Nanobody mutations against a cytochrome b5-like domain

The target is a cytochrome b5-like heme/steroid binding domain-containing protein from Ascomycota.

Target sequence: MSDAQKPERTRPRFAPKEPIELDPPQSTPISREFLAQCNGAEGSQQGNRLLIAIRGKVFDVTRNQDAYGPGKGYNIFCGSEASRALALTSLERKDVEGDLEGKLDDLTPEQIQTLVDWETFFGYRYNVVGLLEGSAFL

Starting nanobody, numbered sequentially along the chain shown: QVQLQESGGGLVQPGGSLRLSCAASGSISDDKPDGWYRQAPGKQRELVAAINDNTPAMYADSVKGRFTISRDNAKNTVYLQMNSLKPEDTAVYYCTAKHTPDQDDYWGQGTQVTVSS

Predicted structure:
Amino acid sequence: MSDAQKPERTRPRFAPKEPIELDPPQSTPISREFLAQCNGAEGSQQGNRLLIAIRGKVFDVTRNQDAYGPGKGYNIFCGSEASRALALTSLERKDVEGDLEGKLDDLTPEQIQTLVDWETFFGYRYNVVGLLEGSAFL
Amino acid sequence: QVQLQESGGGLVQPGGSLRLSCAASGSISDDKPDGWYRQAPGKQRELVAAINDNTPAMYADSVKGRFTISRDNAKNTVYLQMNSLKPEDTAVYYCTAKHTPDQDDYWGQGTQVTVSS
Repeated sequence: MSDAQKPERTRPRFAPKEPIELDPPQSTPISREFLAQCNGAEGSQQGNRLLIAIRGKVFDVTRNQDAYGPGKGYNIFCGSEASRALALTSLERKDVEGDLEGKLDDLTPEQIQTLVDWETFFGYRYNVVGLLEGSAFL
Repeated sequence: QVQLQESGGGLVQPGGSLRLSCAASGSISDDKPDGWYRQAPGKQRELVAAINDNTPAMYADSVKGRFTISRDNAKNTVYLQMNSLKPEDTAVYYCTAKHTPDQDDYWGQGTQVTVSS
């Protein structure tokens, strides 16, 4: 049973070692203003939630404070449409700021595949709690 | 509590290479990135590289293409391979630790990297 001791080789790419039970995806419209409040910031009305938009789908990553919580390495994605930063493998705030949707035309097919891989990774782990209003990806 | 021991720093000429190691005691989850920060004198600490087991590694622009983060799960160790080093890379390098829910980030003493002619 050597493959059972190395489950990565026998399960879908990017799937977690233990399957995570997810809620059905929601289509609730989420405004950019609401999304922006969901980054764990102290004093925010929505500071107890950590939300990330990827290709217009809004993922709730709140259960993973160690990766996405305030001060953590991936917190820069929270409250934002992170598609460009994920495609570029970028930890730079400039790649999550402003109207970056649709600004993927300069990316290589490999960078777009990286974005798809991240979206797949998120899809195995986090609930989709809504759709970002006005997203060009939808 | 995770305990971290950074090593592998030193003095190197521009263009040189170093490999930093971070041995962690305690569990490392494939859902939680490990990473490397650096802090140069008089500057704020910056995240330079992060990795999950199952996703592409993420980098700051200043090191992309020159630094590679990797993990050896059997040794519970995270590495930072630093190539084409520049004087601007001079800093104390810290690996990140898993963090208790209500506390600040955990930092060891770090390992000094000095890039000088």

Every structure described here is a computed model, and every effect on binding is a computed score rather than a laboratory measurement.

The first variant carries K32Y in CDR1 with N54E and P56L in CDR2. Its predicted affinity is much higher than the starting design's, and all three mutations are kept in the current lead. K32 had a salt bridge with target D66; Y32 instead lies against target N64 and D66. N54 only grazed the target, whereas E54 forms salt bridges with target R9 and R11. P56 touched target T114 and W118, while L56 reaches F14, D117, W118 and F121. A likely contribution is the pairing of an acid with basic target residues, though the mutations are not separated.

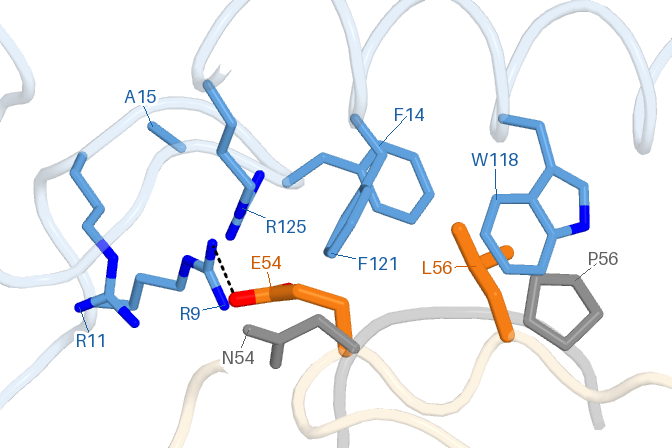
Close-up of P56L and N54E near target R9, R11, F14, W118 and F121, with the old side chain gray, the new one orange and the target's residues blue. Each close-up shows one of several predicted models, with close polar atoms joined by dashes; the text counts only contacts that most of the models share.

The next variant combines D53S and Y59D in CDR2 with K98L in CDR3. It is predicted to destabilize the complex strongly, so the current lead stands. D59 keeps the backbone hydrogen bonds that Y59 makes with target T89 and L91. S53 loses a marginal contact, L98 only brushes target D66 where K98 rested on it, and Y32 also loses D66. These modest losses do not fully explain so large a drop.

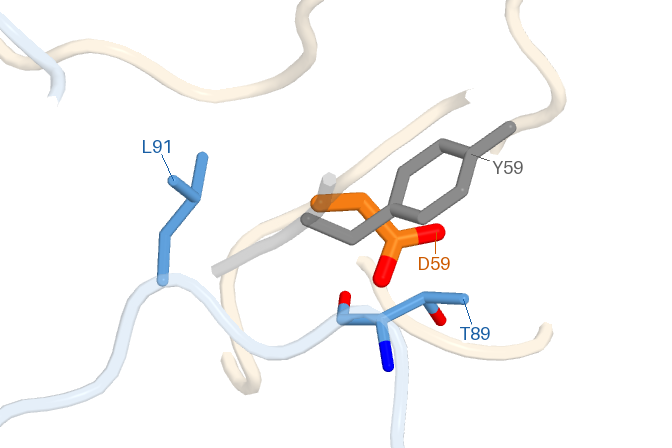
Close-up of Y59D with target T89 and L91.

I51F and L56T, both in CDR2, come next. This variant is far inferior by the computed score and is not carried forward. In the current lead I51 only grazes target Y74, while L56 lies against F14, D117, W118 and F121. The model gives no reliable placement for the variant, so its contacts cannot be read. Threonine is smaller and more polar than leucine, which may suit those aromatic neighbors less well.

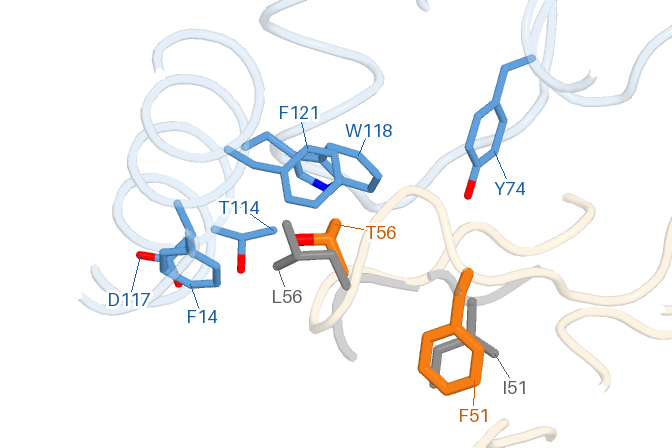
Close-up of L56T and I51F, laid onto the earlier design's pose, near target F14, Y74, W118 and F121.

Another variant pairs M58Y in CDR2 with D102R in CDR3. Predicted affinity is much lower, and neither mutation is kept. M58 sits among target Y74, F77, L86, T89, S90, L91 and W118; D102 only skirts D66. With no dependable pose for the variant, the cause stays open, but tyrosine's bulkier, more polar side chain may fit that largely hydrophobic group poorly.

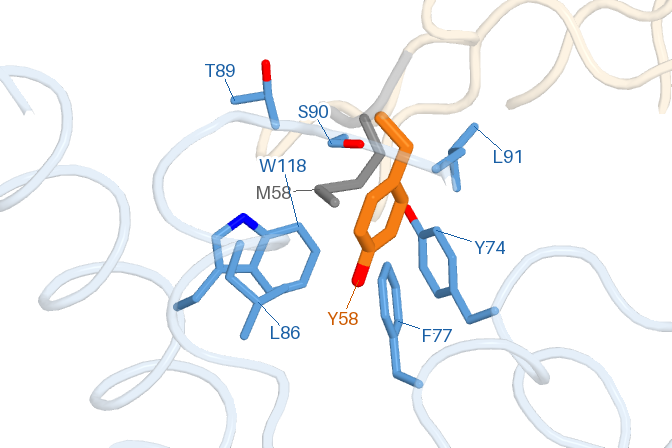
Close-up of M58Y, laid onto the earlier design's pose, near target Y74, F77, L86, L91 and W118.

D53N, E54D and L56Y in CDR2 are then joined by P101R in CDR3. By the score this variant is about level with the current lead, which is retained. N53 gains a hydrogen bond to the backbone of target F14 and A15. D54 exchanges the salt bridges with R9 and R11 for one with R13. Y56 gives up F121 but adds T114 and a hydrogen bond to D117. R101 finds no lasting contact, and P33 and M58 each lose a neighbor. Gains and losses may roughly cancel.

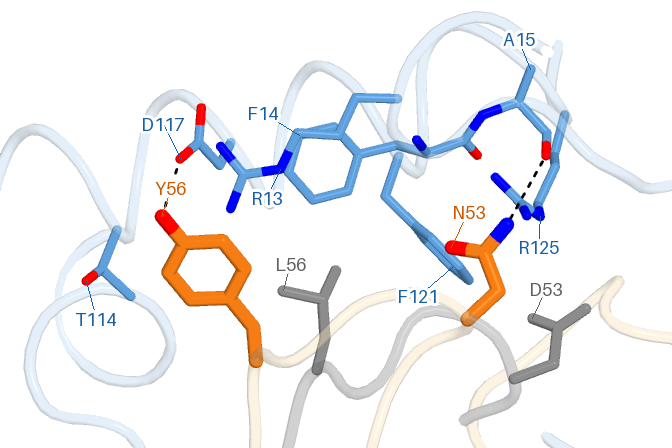
Close-up of L56Y and D53N near target R13, F14, T114, D117 and F121.

The variant with D30E and Y32I in CDR1, Y59I in CDR2 and D102E in CDR3 has lower predicted affinity, and the current lead is unchanged. E30 makes firmer contact with target K17 than D30 did. I32 keeps D66 but loses N64, and I59 keeps the backbone bond with T89 but not L91. Framework residue D61 also loses its backbone bond to E92. The loss of tyrosine's larger aromatic side chain at position 32 may contribute, but it is not isolated.

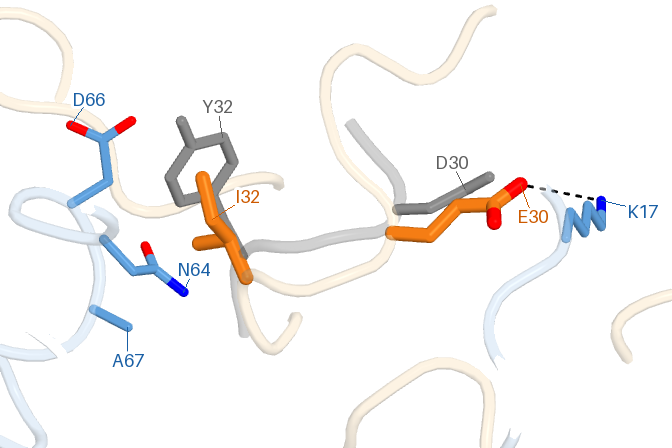
Close-up of D30E and Y32I near target K17, N64, D66 and A67.

P33E in CDR1, I51R and L56P in CDR2, and D102S in CDR3 are tested together. The combination is predicted to destabilize the complex severely, and none of it is adopted. P33 had rested on target A67 and Y74, and L56 on F14, D117, W118 and F121. No trustworthy pose emerges to show what replaces them. One possible factor is the charge that P33E and I51R bring to positions beside Y74.

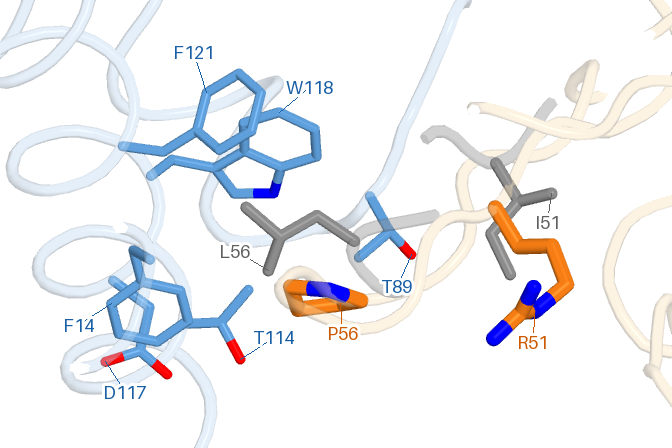
Close-up of L56P and I51R near target F14, T114, D117, W118 and F121.

M58L in CDR2 is paired with K98N in CDR3. This variant is superior by the computed score, and both mutations enter the current lead. L58 keeps nearly all of M58's surroundings, losing only target S90. N98 merely grazes D66, which K98 had contacted more firmly, while the unchanged D102 gains a salt bridge with target K72. Leucine preserves the hydrophobic character of position 58, which may help, though the two mutations are not separated.

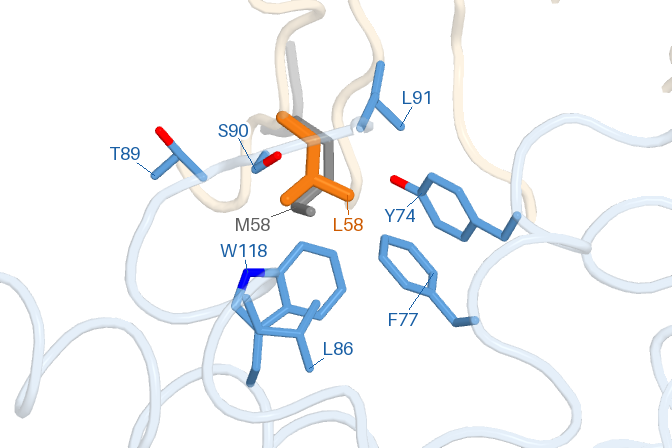
Close-up of M58L near target Y74, F77, L86, S90, L91 and W118.

Next come D30W in CDR1 and N52M, T55M and L56F in CDR2. Predicted affinity falls sharply, and the current lead stays in place. M52 still touches target Y74, W118 and F121 but loses N52's hydrogen bond to Y74, since methionine lacks the polar amide. M55 gains F14, and F56 keeps every neighbor of L56. The lost hydrogen bond may matter, but the contacts leave most of the drop unexplained.

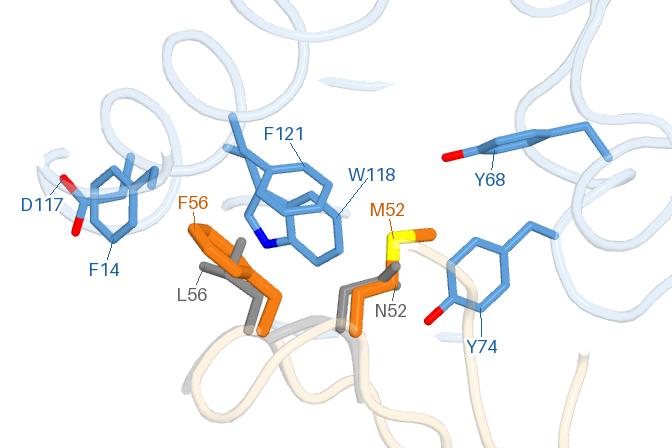
Close-up of L56F and N52M near target F14, Y74, D117, W118 and F121.

Y32K in CDR1, I51M and L56V form another variant. It is far inferior by the score and is set aside. Y32 had lain against target D66, I51 had grazed Y74, and L56 had touched F14, D117, W118 and F121. The variant's pose is too uncertain to interpret. Lysine at 32 was already present in the starting design, so it need not be the culprit; valine's smaller side chain at 56 is one possible factor.

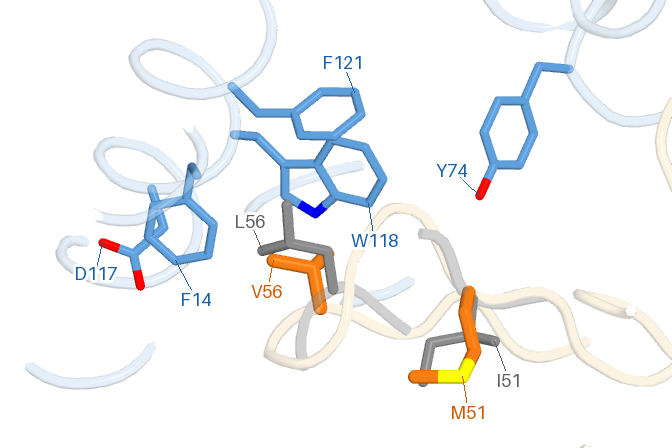
Close-up of L56V and I51M, laid onto the earlier design's pose, near target F14, Y74, W118 and F121.

A57T in CDR2 and D104K in CDR3 are combined next. The variant is predicted to destabilize the complex, and the current lead is kept. T57 brushes target T89 and W118 just as A57 does, and K104 grazes D66. Elsewhere, D31 loses its backbone bond to N64, P33 loses A67, and D102 loses its salt bridge with K72. Those losses may account for the decline, but neither mutation can be singled out.

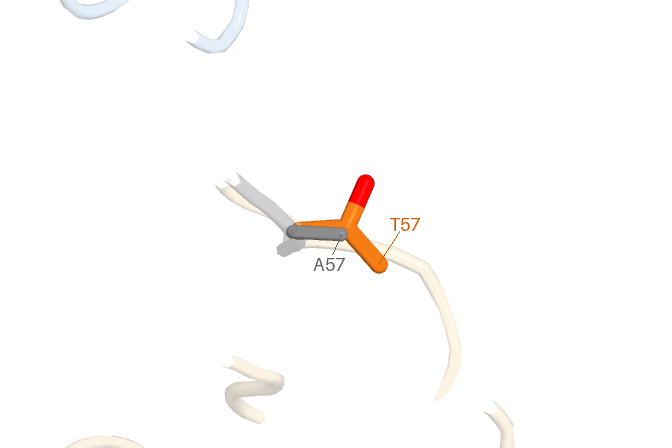
Close-up of A57T, with no target residue near enough to be drawn.

L56V returns with A57S, both in CDR2. Predicted affinity is much lower, so neither is retained. V56 holds on to target F14, D117 and W118 but loses F121, as might be expected of a smaller side chain. S57 touches the target as lightly as A57. D31 loses its bonds with N64 and R125, and D30's new contacts with P16 and K17 do not make up the difference in the score.

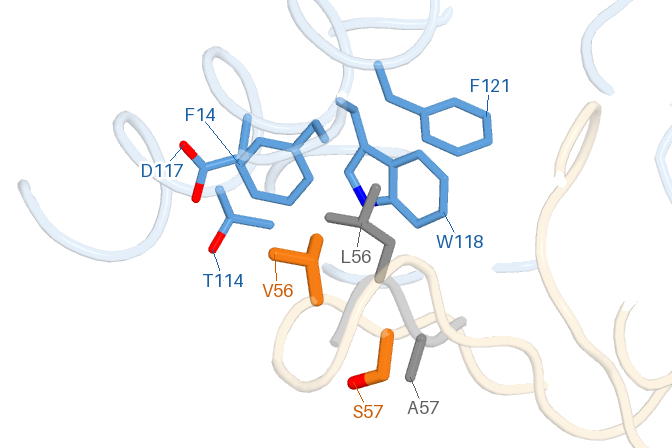
Close-up of L56V and A57S near target F14, T114, D117, W118 and F121.

The variant with A57N in CDR2 and T100E in CDR3 is inferior by the computed score, and the current lead carries on. N57 makes the same slight contacts with target T89 and W118 as A57. T100 loses its backbone bond to K72, and E100 instead skims D66. The salt bridge between D102 and K72 also disappears. Two acids close together at E100 and D66 may be unfavorable.

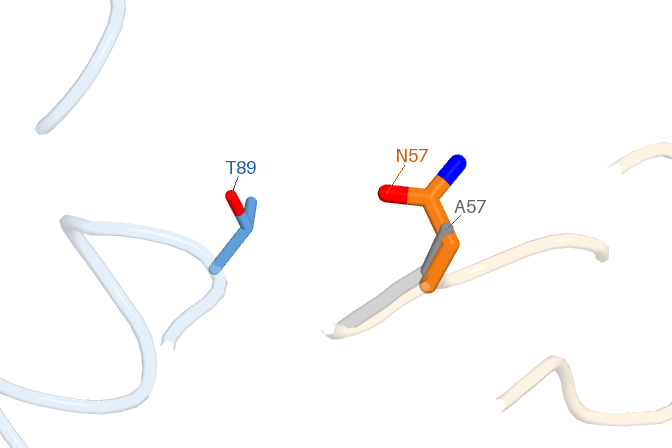
Close-up of A57N near target T89.

I51W and L56F are another CDR2 pair. Together they are predicted to destabilize the complex strongly, and neither is kept. I51 had only a marginal contact with target Y74, while L56 touched F14, D117, W118 and F121. No dependable pose is available, so the contacts do not explain the result; the added aromatic bulk may be hard to accommodate.

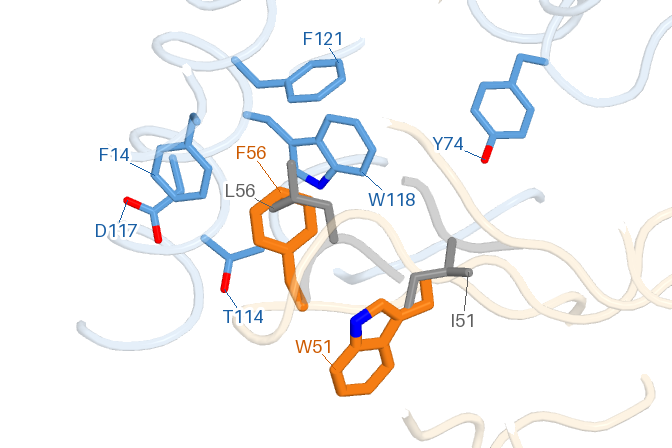
Close-up of L56F and I51W near target F14, Y74, D117, W118 and F121.

D31N in CDR1 is combined with D53N, A57S and L58T in CDR2. Predicted affinity drops steeply, leaving the current lead as it was. D31 had salt bridges with target R63 and R125, and L58 lay among Y74, F77, L86, T89, L91 and W118. The new pose is unreliable. Threonine is smaller and more polar than leucine, a plausible handicap beside those mostly hydrophobic residues.

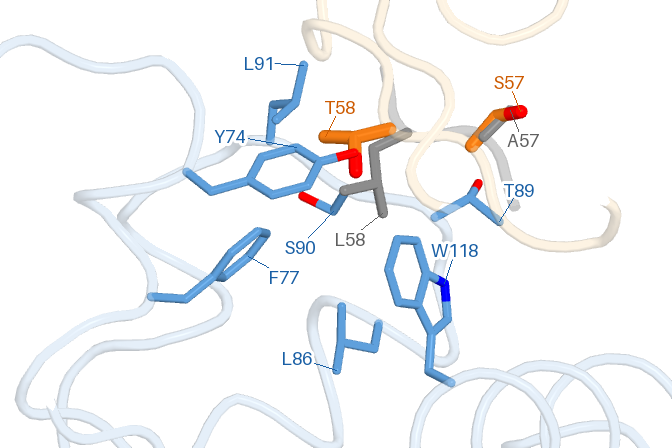
Close-up of L58T and A57S, laid onto the earlier design's pose, near target Y74, F77, L86, L91 and W118.

D30E in CDR1 is joined by A50Y, N52M and T55E in CDR2. This variant is far inferior by the score and is not carried forward. E30 rests on target K17, Y50 adds G73 to Y74, and E55 gains a salt bridge with R13. Against this, M52 loses the hydrogen bond to Y74 and the contact with W118, and D102 loses K72. Replacing a polar amide with methionine may again be costly, though it is not tested alone.

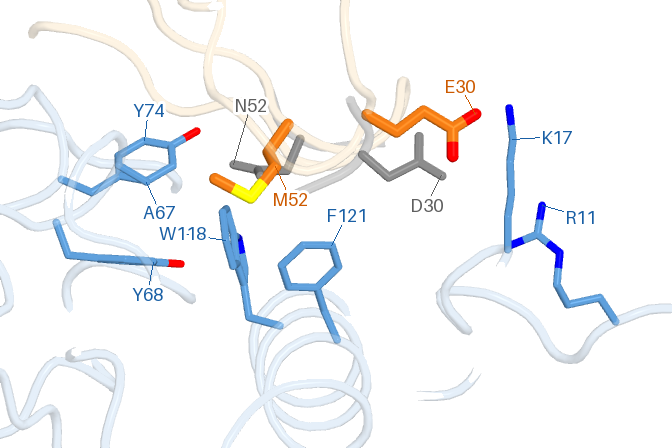
Close-up of N52M and D30E near target R11, K17, Y74, W118 and F121.

D53H and L58Y in CDR2 accompany H99S and D102V in CDR3. The variant is predicted to destabilize the complex strongly, and the current lead remains. L58 had its broad hydrophobic surroundings, and D102 its salt bridge with target K72; D53 and H99 made only marginal contacts. The pose is not dependable, but valine carries no charge to pair with K72, which may contribute.

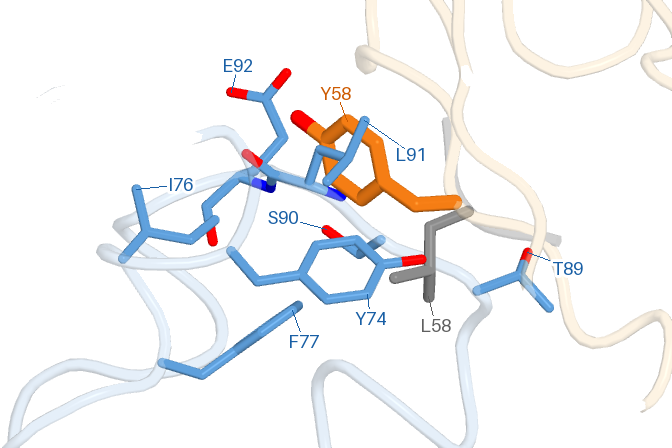
Close-up of L58Y, laid onto the earlier design's pose, near target Y74, F77, T89, L91 and E92.

P33M in CDR1, A57T in CDR2, and Q103G and D105E in CDR3 form the next variant. Its predicted affinity is higher, and all four mutations join the lead. M33 keeps target Y74 and exchanges A67 for W118. T57 still makes only slight contact, G103 grazes N64 and D66, and E105 gains a backbone bond to D66. The pose shifts: D30 gains a salt bridge with R11, while D102 loses K72 and L56 loses F121. Methionine's flexible hydrophobic side chain may suit the aromatic pair Y74 and W118, but its share is not isolated.

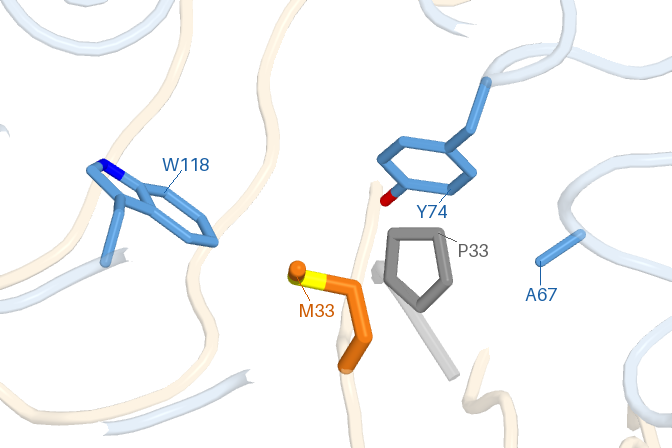
Close-up of P33M near target A67, Y74 and W118.

That variant is the best design overall, with predicted affinity far above the starting nanobody's. It combines K32Y, P33M, N54E, P56L, A57T, M58L, K98N, Q103G and D105E.

Best design: QVQLQESGGGLVQPGGSLRLSCAASGSISDDYMDGWYRQAPGKQRELVAAINDETLTLYADSVKGRFTISRDNAKNTVYLQMNSLKPEDTAVYYCTANHTPDGDEYWGQGTQVTVSS

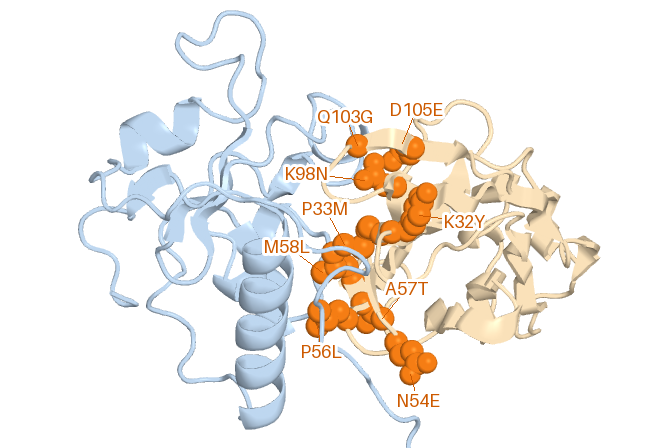
The whole complex, target pale blue and binder pale orange, with side chains that differ from the starting design as orange spheres.

The predictions favor a hydrophobic center in CDR2. Position 58 needs a compact hydrophobic side chain: leucine lies against target Y74, F77, T89, L91 and W118, while variants with tyrosine or threonine there score much worse. Leucine also suits position 56, beside F14, D117 and W118. Tyrosine appears in a variant that holds level, whereas those with proline, threonine, valine or phenylalanine fall behind. At position 33, methionine meets Y74 and W118; glutamate appears only in a much weaker variant.

Around this center, the target offers basic residues that acids can pair with. In the best model D30 pairs with R11, D102 with R63, and framework D61 with K94. Replacements at 30 and 102 accompany lower scores, but always alongside other mutations. An acid at 54 can reach R9 and R11, or R13, although the best model shows no such contact. Backbone bonds from Y59 to T89 and L91 help to hold the edge of CDR2.

It seems wise to leave I51 and N52 alone, since every variant that changes either scores far worse, though never with that change by itself. Position 57 makes only slight contact, and threonine there appears in both a weaker and a stronger variant, so its effect depends on its companions or is small. Near target D66, more acid is not uniformly bad: T100E accompanies a loss, D105E a gain. Most of these lessons come from combined mutations, so they are best treated as predictions to test one at a time.